User: How does a binder hold a surface where a little exposed grease sits among many acidic side chains? The two call for different chemistry, and they lie close together. The case here is a nanobody against major sperm protein from Bursaphelenchus, or perhaps one domain of it.

Target sequence: MPVTLEPHEERRGSIYALSNSSSYSNLAETFNLHTEILPNKPHEPTFKLGLEPIDGACFRIDQNHSEPAHIRIFLENNTDQRQTFKIKTTLTEKLRAKPPLGIIEPHSELSIRISYNAKEIPDGLHYIAIYHIKLTDQTDEELKDLREFWKKNPNFDGVRRIVLNFEIDFADE

Starting nanobody, the first baseline: QVQLQESGGGLVQPGGSLRLSCAASGTDIEGSPFGWYRQAPGKERELVASIFTSGSLNYAESVEGRFTISRDNVKNTLYLQMNSLKPEDTAMYYCRDKQRDSWGQGTQVTVSS

Here is the predicted structure of the unmutated complex.
Amino acid sequence: MPVTLEPHEERRGSIYALSNSSSYSNLAETFNLHTEILPNKPHEPTFKLGLEPIDGACFRIDQNHSEPAHIRIFLENNTDQRQTFKIKTTLTEKLRAKPPLGIIEPHSELSIRISYNAKEIPDGLHYIAIYHIKLTDQTDEELKDLREFWKKNPNFDGVRRIVLNFEIDFADE
Amino acid sequence: QVQLQESGGGLVQPGGSLRLSCAASGTDIEGSPFGWYRQAPGKERELVASIFTSGSLNYAESVEGRFTISRDNVKNTLYLQMNSLKPEDTAMYYCRDKQRDSWGQGTQVTVSS
């Protein structure tokens, strides 16, 4: 069952009550807007999974058609342990991820489709953040509801932030 | 059309080395993420190593420190250097163009005394 990104996550004071927070806006200017990866915040653990925007991290918006723009994110679990992940974004009402959270078996991979439903280029700096937690001795019951699992286990094992870019696509011509 | 052809497999003693090659045509080896996968008898295919378009590398924990993925952009060829081979490395090895989801036919690696 697909799970959409919660539109109110930024308003709940989560670890990322972010709508282009001023600290990340300043960092983006410092790191050149061509950089697809934002640095971790102080004390955040290094991301340990493989991650690649397969088609690039740029939504190509077709203003002549109703279909959303899509990108694909390739997420790899190269570890010997199961990993759970979740995705958060600065564009909560305009982005959908499929799947937005899940489990990746050892030595396995997953393709995540991110869809942008609006037809205008959004203002400011936007990104997705992908978090993971290594699963060791968790029971099937503990993992039955991953949203609850993540609420109970706030100490994630890694995070990576990918800057999202947006362009008007004229390729139909 | 993407075509991927693996070579370099064979029979080797434990502790030995092999280098696998994956010659690519119809795709640029540096323009797409590529990976090596393996499938042992009775098991599911599993990821061994990846090289991303950025040049970043990712390895399965079971092979880290022993295997090295690389590419030669002039020859348009992906490589997997396998050192300190163990019997559990026995499998059919495949290369894959991840962007196009294209697979080679595989090359057999057998590690046995």

What does the site look like?

Expert: Numbering runs straight along each chain. The target presents the acids E52, E76 and E109 on its strands, with the greasy F74 among them and I54 in a nearby loop. The nanobody covers them with its CDRs and some framework residues. Every structure and every binding effect discussed here is computed, not measured, so whether any of these designs really binds is unknown.

User: Take Q99Y, in CDR3. What does that edit do?

Expert: It is predicted to be harmless, with no real gain or loss, so the baseline stays as it is. There, the side chain of Q99 hydrogen-bonds to the backbone of the target's I54 and packs against that residue. The model can't place the mutant dependably, so the contacts don't explain why trading an amide for an aromatic ring changes so little.

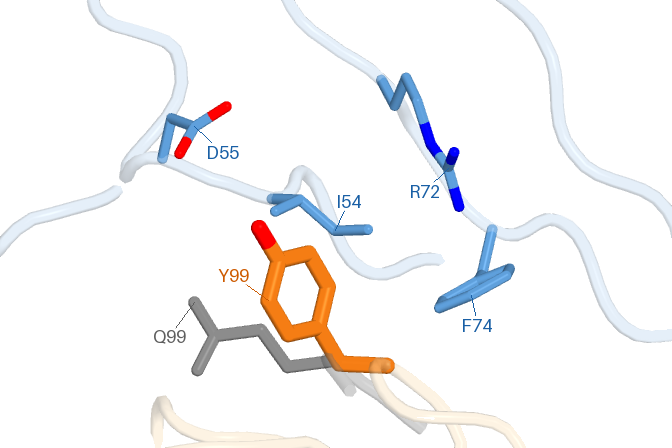
Q99Y, with the old side chain in gray, the new one in orange and the target's I54, D55, R72 and F74 in blue. Dashes in these pictures mark polar contacts in a single prediction; the text follows the consensus of the predictions, so the two can differ.

User: And S50D, in CDR2?

Expert: This mutant is predicted to bind worse, and the baseline is kept. S50 hydrogen-bonds to the target's E76. The edit puts a negative charge where the partner is already negative, so repulsion is a likely reason, though the mutant's own pose is too uncertain to show it.

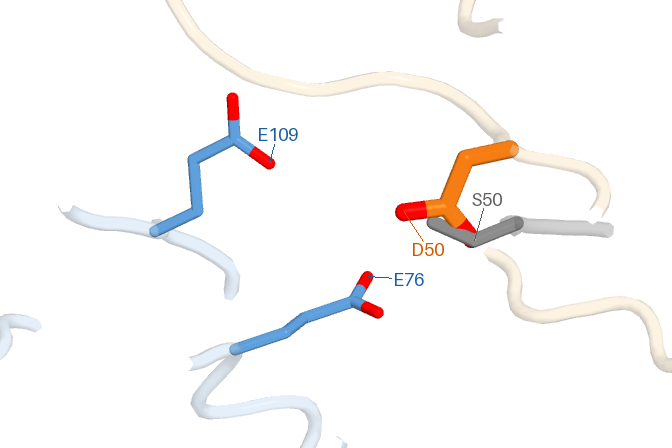
S50D, shown with the target's E76 and E109.

User: What if S50D is joined by F52E, also in CDR2?

Expert: The S50D/F52E mutant is predicted to bind worse, so it isn't carried forward. In the baseline, F52 lies against G50, L51, E52 and E76 of the target. Both edits bring acid to an acidic patch, which probably hurts. S50D is a predicted loss by itself, so this pair can't say what F52E adds.

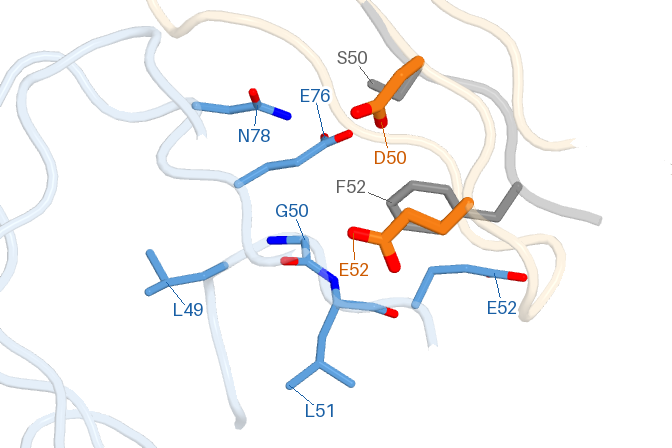
S50D/F52E laid onto the earlier design's pose, with the target's L49, G50, L51, E52, E76 and N78.

User: Then consider position 52 alone: F52D?

Expert: F52D is predicted to be harmful, and the baseline stands. The ring that covered G50, L51, E52 and E76 gives way to a small, charged group. Its charge is likely unwelcome beside the target's two acids, but no reliable pose exists to confirm that.

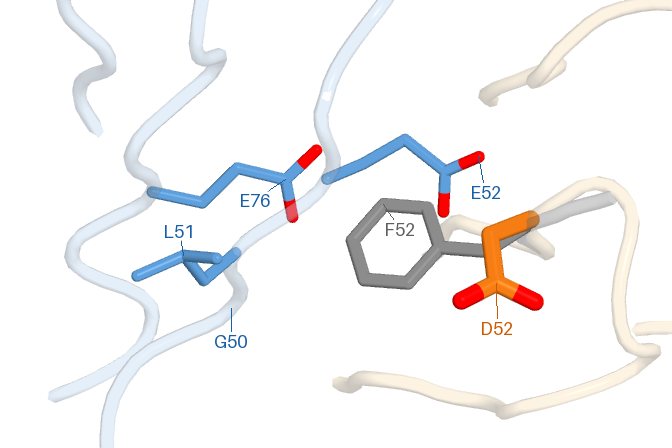
F52D laid onto the earlier design's pose, with the target's G50, L51, E52 and E76.

User: Would a greasy replacement, F52I, behave differently?

Expert: No, that too is a predicted loss, leaving the baseline unchanged. I52 carries no charge, so repulsion can't be the reason here. More likely the smaller, non-aromatic side chain covers the target's G50, L51, E52 and E76 less well than F52 does, although the mutant's placement is unsure.

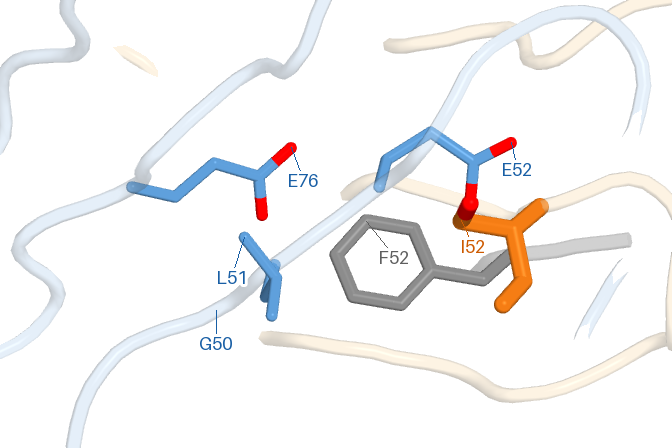
F52I, shown with the target's G50, L51, E52 and E76.

User: Next is N58L, further along CDR2.

Expert: The N58L mutant is predicted to bind worse; the baseline remains. N58 hydrogen-bonds to the target's E76 and N78 and also packs against N78. A leucine side chain can't form hydrogen bonds, which probably accounts for the loss, even without a trustworthy view of the new contacts.

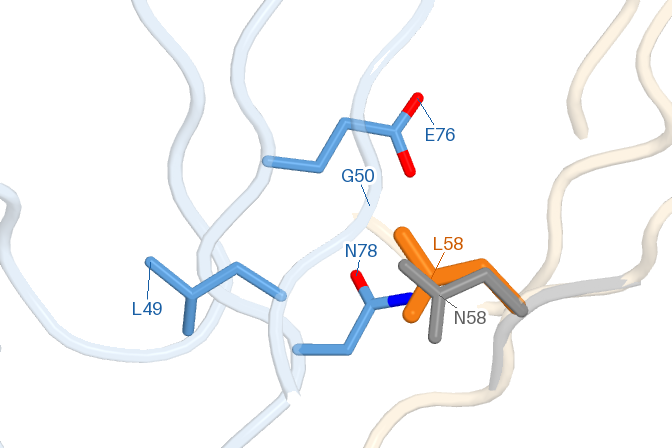
N58L laid onto the earlier design's pose, with the target's L49, G50, E76 and N78.

User: What about neutral, polar side chains in S50Q/F52Q?

Expert: Together they are predicted to be harmful, and neither is kept. S50 gives up its small hydroxyl, which bonded to E76, and F52 its ring, which sat over G50, L51, E52 and E76. Losing the ring is a plausible cause, since F52D and F52I are losses by themselves, but the pair doesn't separate the two edits.

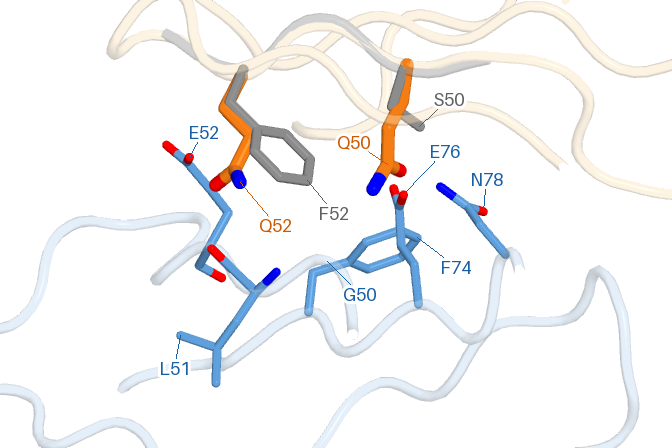
S50Q/F52Q laid onto the earlier design's pose, with the target's G50, L51, E52, F74, E76 and N78.

User: Moving to CDR1, what does P33Y do?

Expert: P33Y is predicted to bind far better, and it becomes the new baseline. P33 rests only against the target's E52. Y33 packs against E52, I54, F74 and E76, and hydrogen-bonds to E76, while the binder's T53 now packs on E52 as well. The likely reason is that tyrosine brings a ring for the grease and a hydroxyl for the acid.

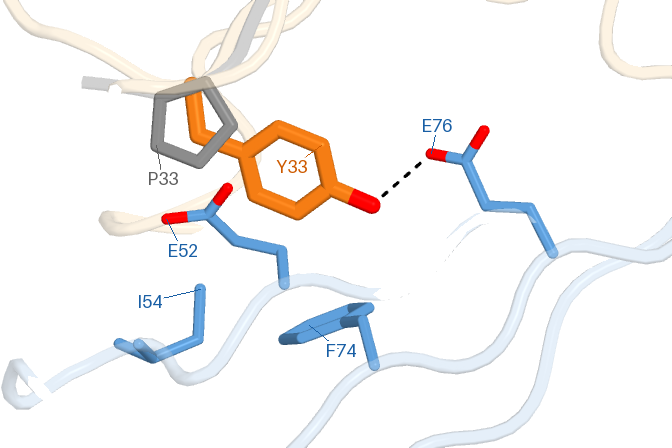
P33Y, shown with the target's E52, I54, F74 and E76.

User: With Y33 in place, how does R96K in CDR3 fare?

Expert: It is predicted to be harmless, about level with the baseline, which stays. R96 forms a salt bridge with the target's E109. K96 settles on no lasting partner, and Y33 loses its packing on I54. That bridge seems to add little to the predicted binding.

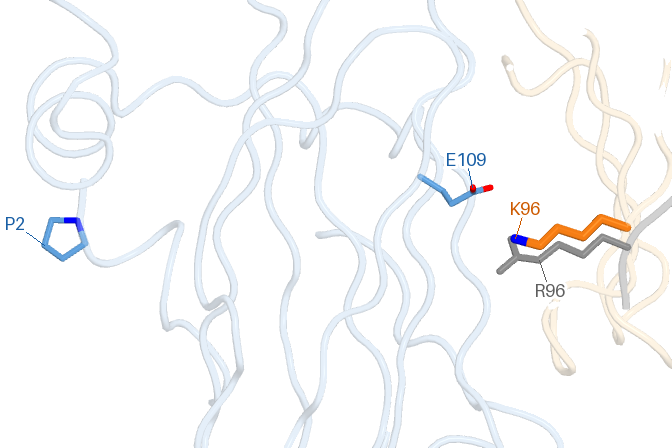
R96K, shown with the target's P2 and E109.

User: And N58Y/D101N, which spans CDR2 and CDR3?

Expert: This double mutant is predicted to bind far worse, so the baseline holds. N58 still bonds to the target's E76 and N78, whereas D101 has no steady contact with the target. The bulk of Y58 may be a poor fit, but the pose is unreliable and the edits are not tested apart.

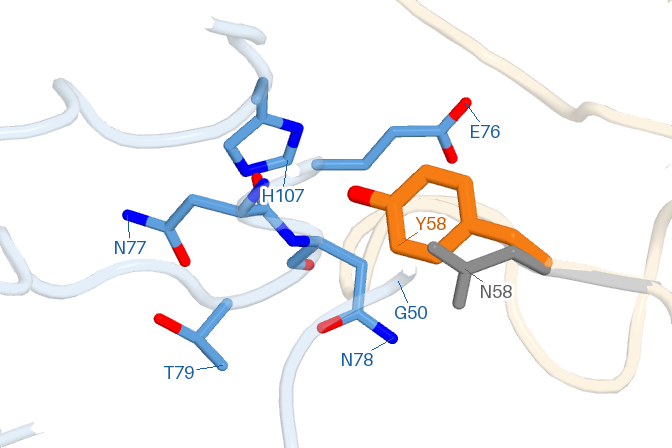
N58Y, from the N58Y/D101N mutant laid onto the earlier design's pose, with the target's G50, E76, N77, N78, T79 and H107.

User: What happens with S50A/R96A?

Expert: A large predicted loss, and the baseline is retained. S50 supplies a hydrogen bond to E76 and R96 a salt bridge to E109; alanine can offer neither. R96K is harmless, which hints that S50 matters more, but this pair can't prove it.

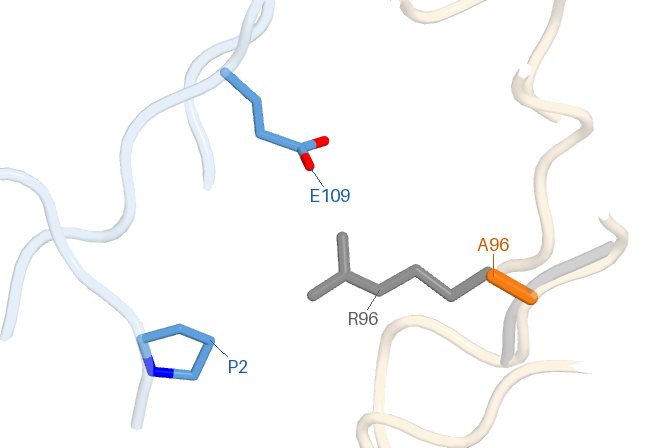
R96A, from the S50A/R96A mutant laid onto the earlier design's pose, with the target's P2 and E109.

User: S50G tests position 50 by itself. What then?

Expert: S50G is predicted to bind far worse, so S50 stays in the baseline. Glycine has no side chain to reach the target's E76, and the missing hydroxyl is the probable cause. The mutant's pose is not dependable, but the loss here belongs to position 50 alone.

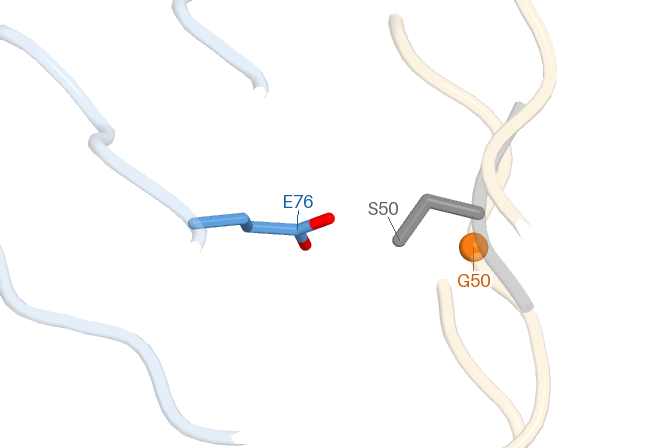
S50G, shown with the target's E76.

User: Q99Y again, now on the baseline that carries Y33?

Expert: This time the edit is predicted to be helpful, and the mutant becomes the baseline. Q99 now makes only a backbone hydrogen bond to the target's R72. Y99 hydrogen-bonds to E52 and packs against E52, I54 and F74, while Y33 lets go of I54. A ring with a hydroxyl again seems to suit grease beside acid. Why the same edit is neutral on the starting design isn't clear from the contacts.

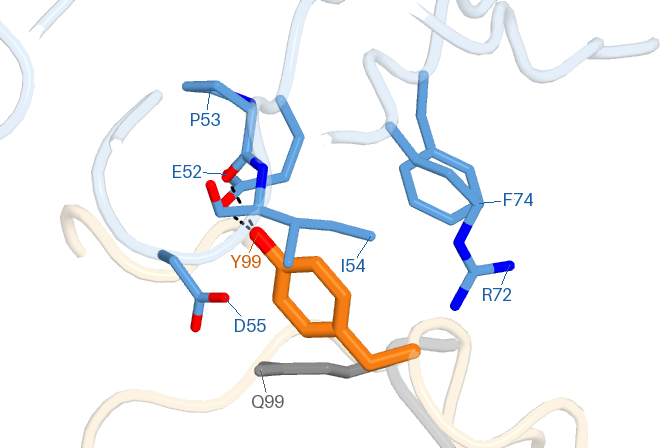
Q99Y on the Y33 baseline, with the target's E52, P53, I54, D55, R72 and F74.

User: What about reversing the charge with R96D?

Expert: R96D is predicted to bind far worse, and the baseline is unchanged. The salt bridge to E109 disappears and D96 finds no stable contact. Nearby, the binder's E46 and A60 lose contacts with the target's H107, and E61 stops packing on D80. Repulsion between D96 and the target's acids is the likely reason.

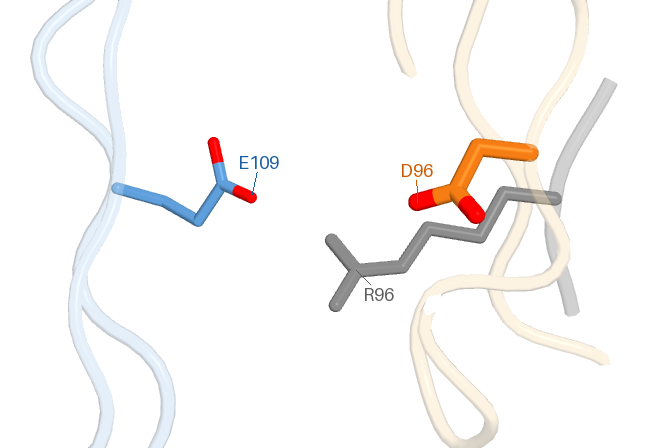
R96D, shown with the target's E109.

User: Next, T53S/N58S, both in CDR2.

Expert: The pair is predicted to bind better and becomes the new baseline. S53 keeps its backbone and side-chain hydrogen bonds to E52 but loses T53's packing there. S58 keeps the bonds to E76 and N78 without packing on N78. The binder's L47 gains packing on H107, but Y33 gives up packing on E76, and E46 and A60 lose contacts with H107. These changes don't clearly explain the gain, nor show which edit earns it.

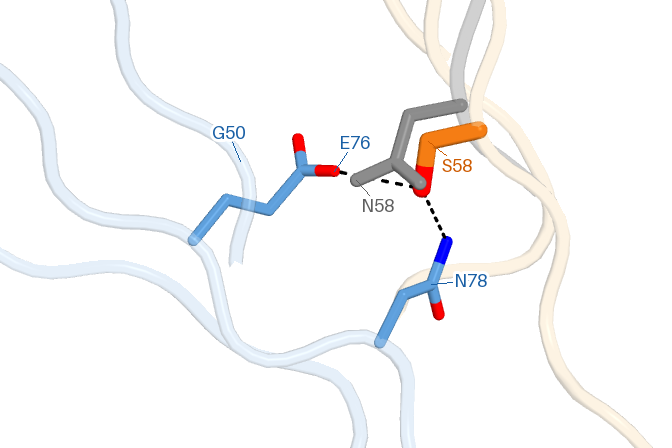
N58S, from the T53S/N58S mutant, with the target's G50, E76 and N78.

User: And Y33F/S58G on top of that?

Expert: That combination is predicted to bind worse, so Y33 and S58 remain in the baseline. F33 still packs on E52 and F74 but lacks the hydrogen bond to E76. G58 loses its bonds to E76 and N78, keeping only a faint touch on N78. The lost polar contacts are a likely reason, though the edits' shares can't be divided.

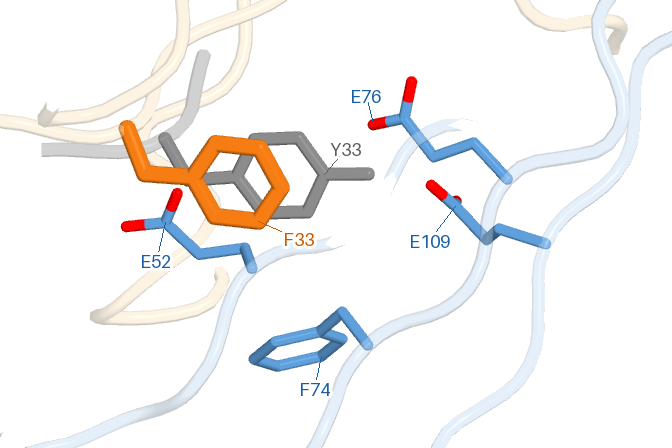
Y33F, from the Y33F/S58G mutant, with the target's E52, F74, E76 and E109.

User: Is R96S any different from the earlier edits at 96?

Expert: It is predicted to be harmless, much like R96K, and the baseline stays. The salt bridge to E109 is gone and S96 makes no steady contact in its place. A neutral side chain appears to be tolerated here.

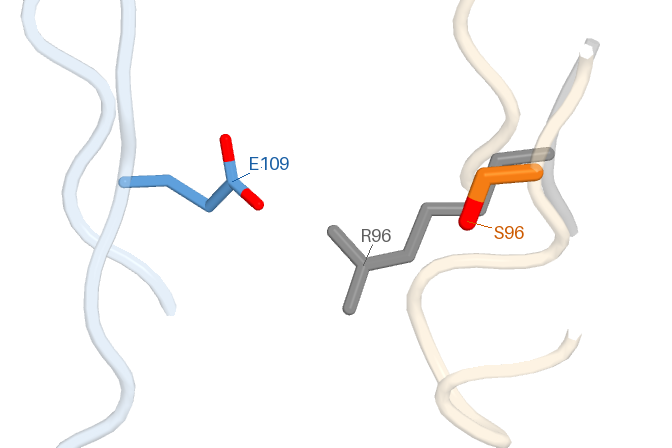
R96S, shown with the target's E109.

User: How about S53L?

Expert: S53L is a large predicted loss, and the baseline keeps S53. L53 retains the backbone hydrogen bond to E52 but not the side-chain one, and the binder's S58 loses its bond to E76. New contacts from F52, A60 and E61 don't make up for this. A greasy side chain in place of a polar one probably suits the acid poorly.

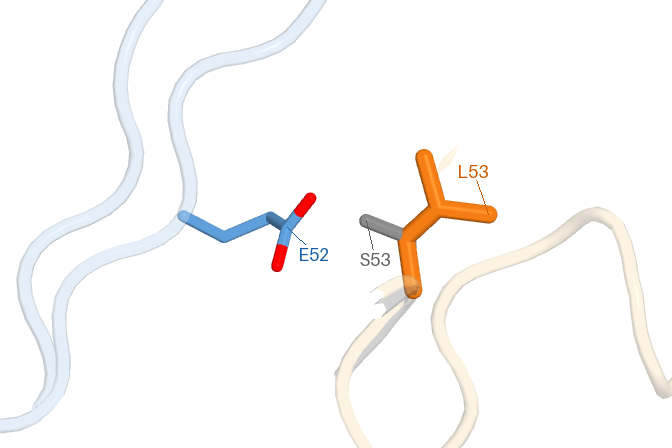
S53L, with the old binder laid onto the new pose and the target's E52 shown.

User: Which design is the overall best?

Expert: It is the baseline carrying P33Y, Q99Y, T53S and N58S, predicted to bind far better than the starting nanobody.

Final nanobody: QVQLQESGGGLVQPGGSLRLSCAASGTDIEGSYFGWYRQAPGKERELVASIFSSGSLSYAESVEGRFTISRDNVKNTLYLQMNSLKPEDTAMYYCRDKYRDSWGQGTQVTVSS

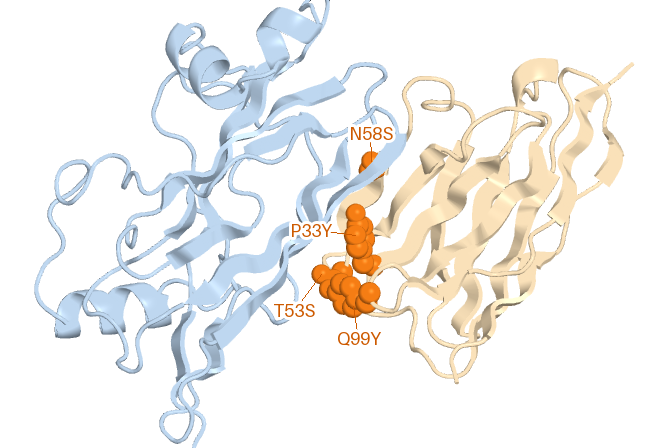
The whole final complex, with the target pale blue, the binder pale orange and the side chains that differ from the start as orange spheres.

User: So what does this target want from a binder?

Expert: The predictions favor aromatic rings that also carry a hydroxyl at 33 and 99, where they cover F74 and bond to the target's acids. Y33 is the clearest gain; the benefit of Y99 appears only once Y33 is present. Position 52 wants the full phenylalanine ring: acids and isoleucine are both predicted losses.

Around E52, E76 and N78, small hydroxyl side chains are favored. S50 is the best supported, since D and G each lose alone. S53 and S58 arrive together, so their separate value is open, but leucine is harmful at either position.

At 96 a positive charge is optional, as K and S are both harmless, while D is strongly harmful. The things to avoid, then, are new acids at 50, 52 or 96, and greasy side chains at 53 or 58, where hydrogen bonds to the target are at stake.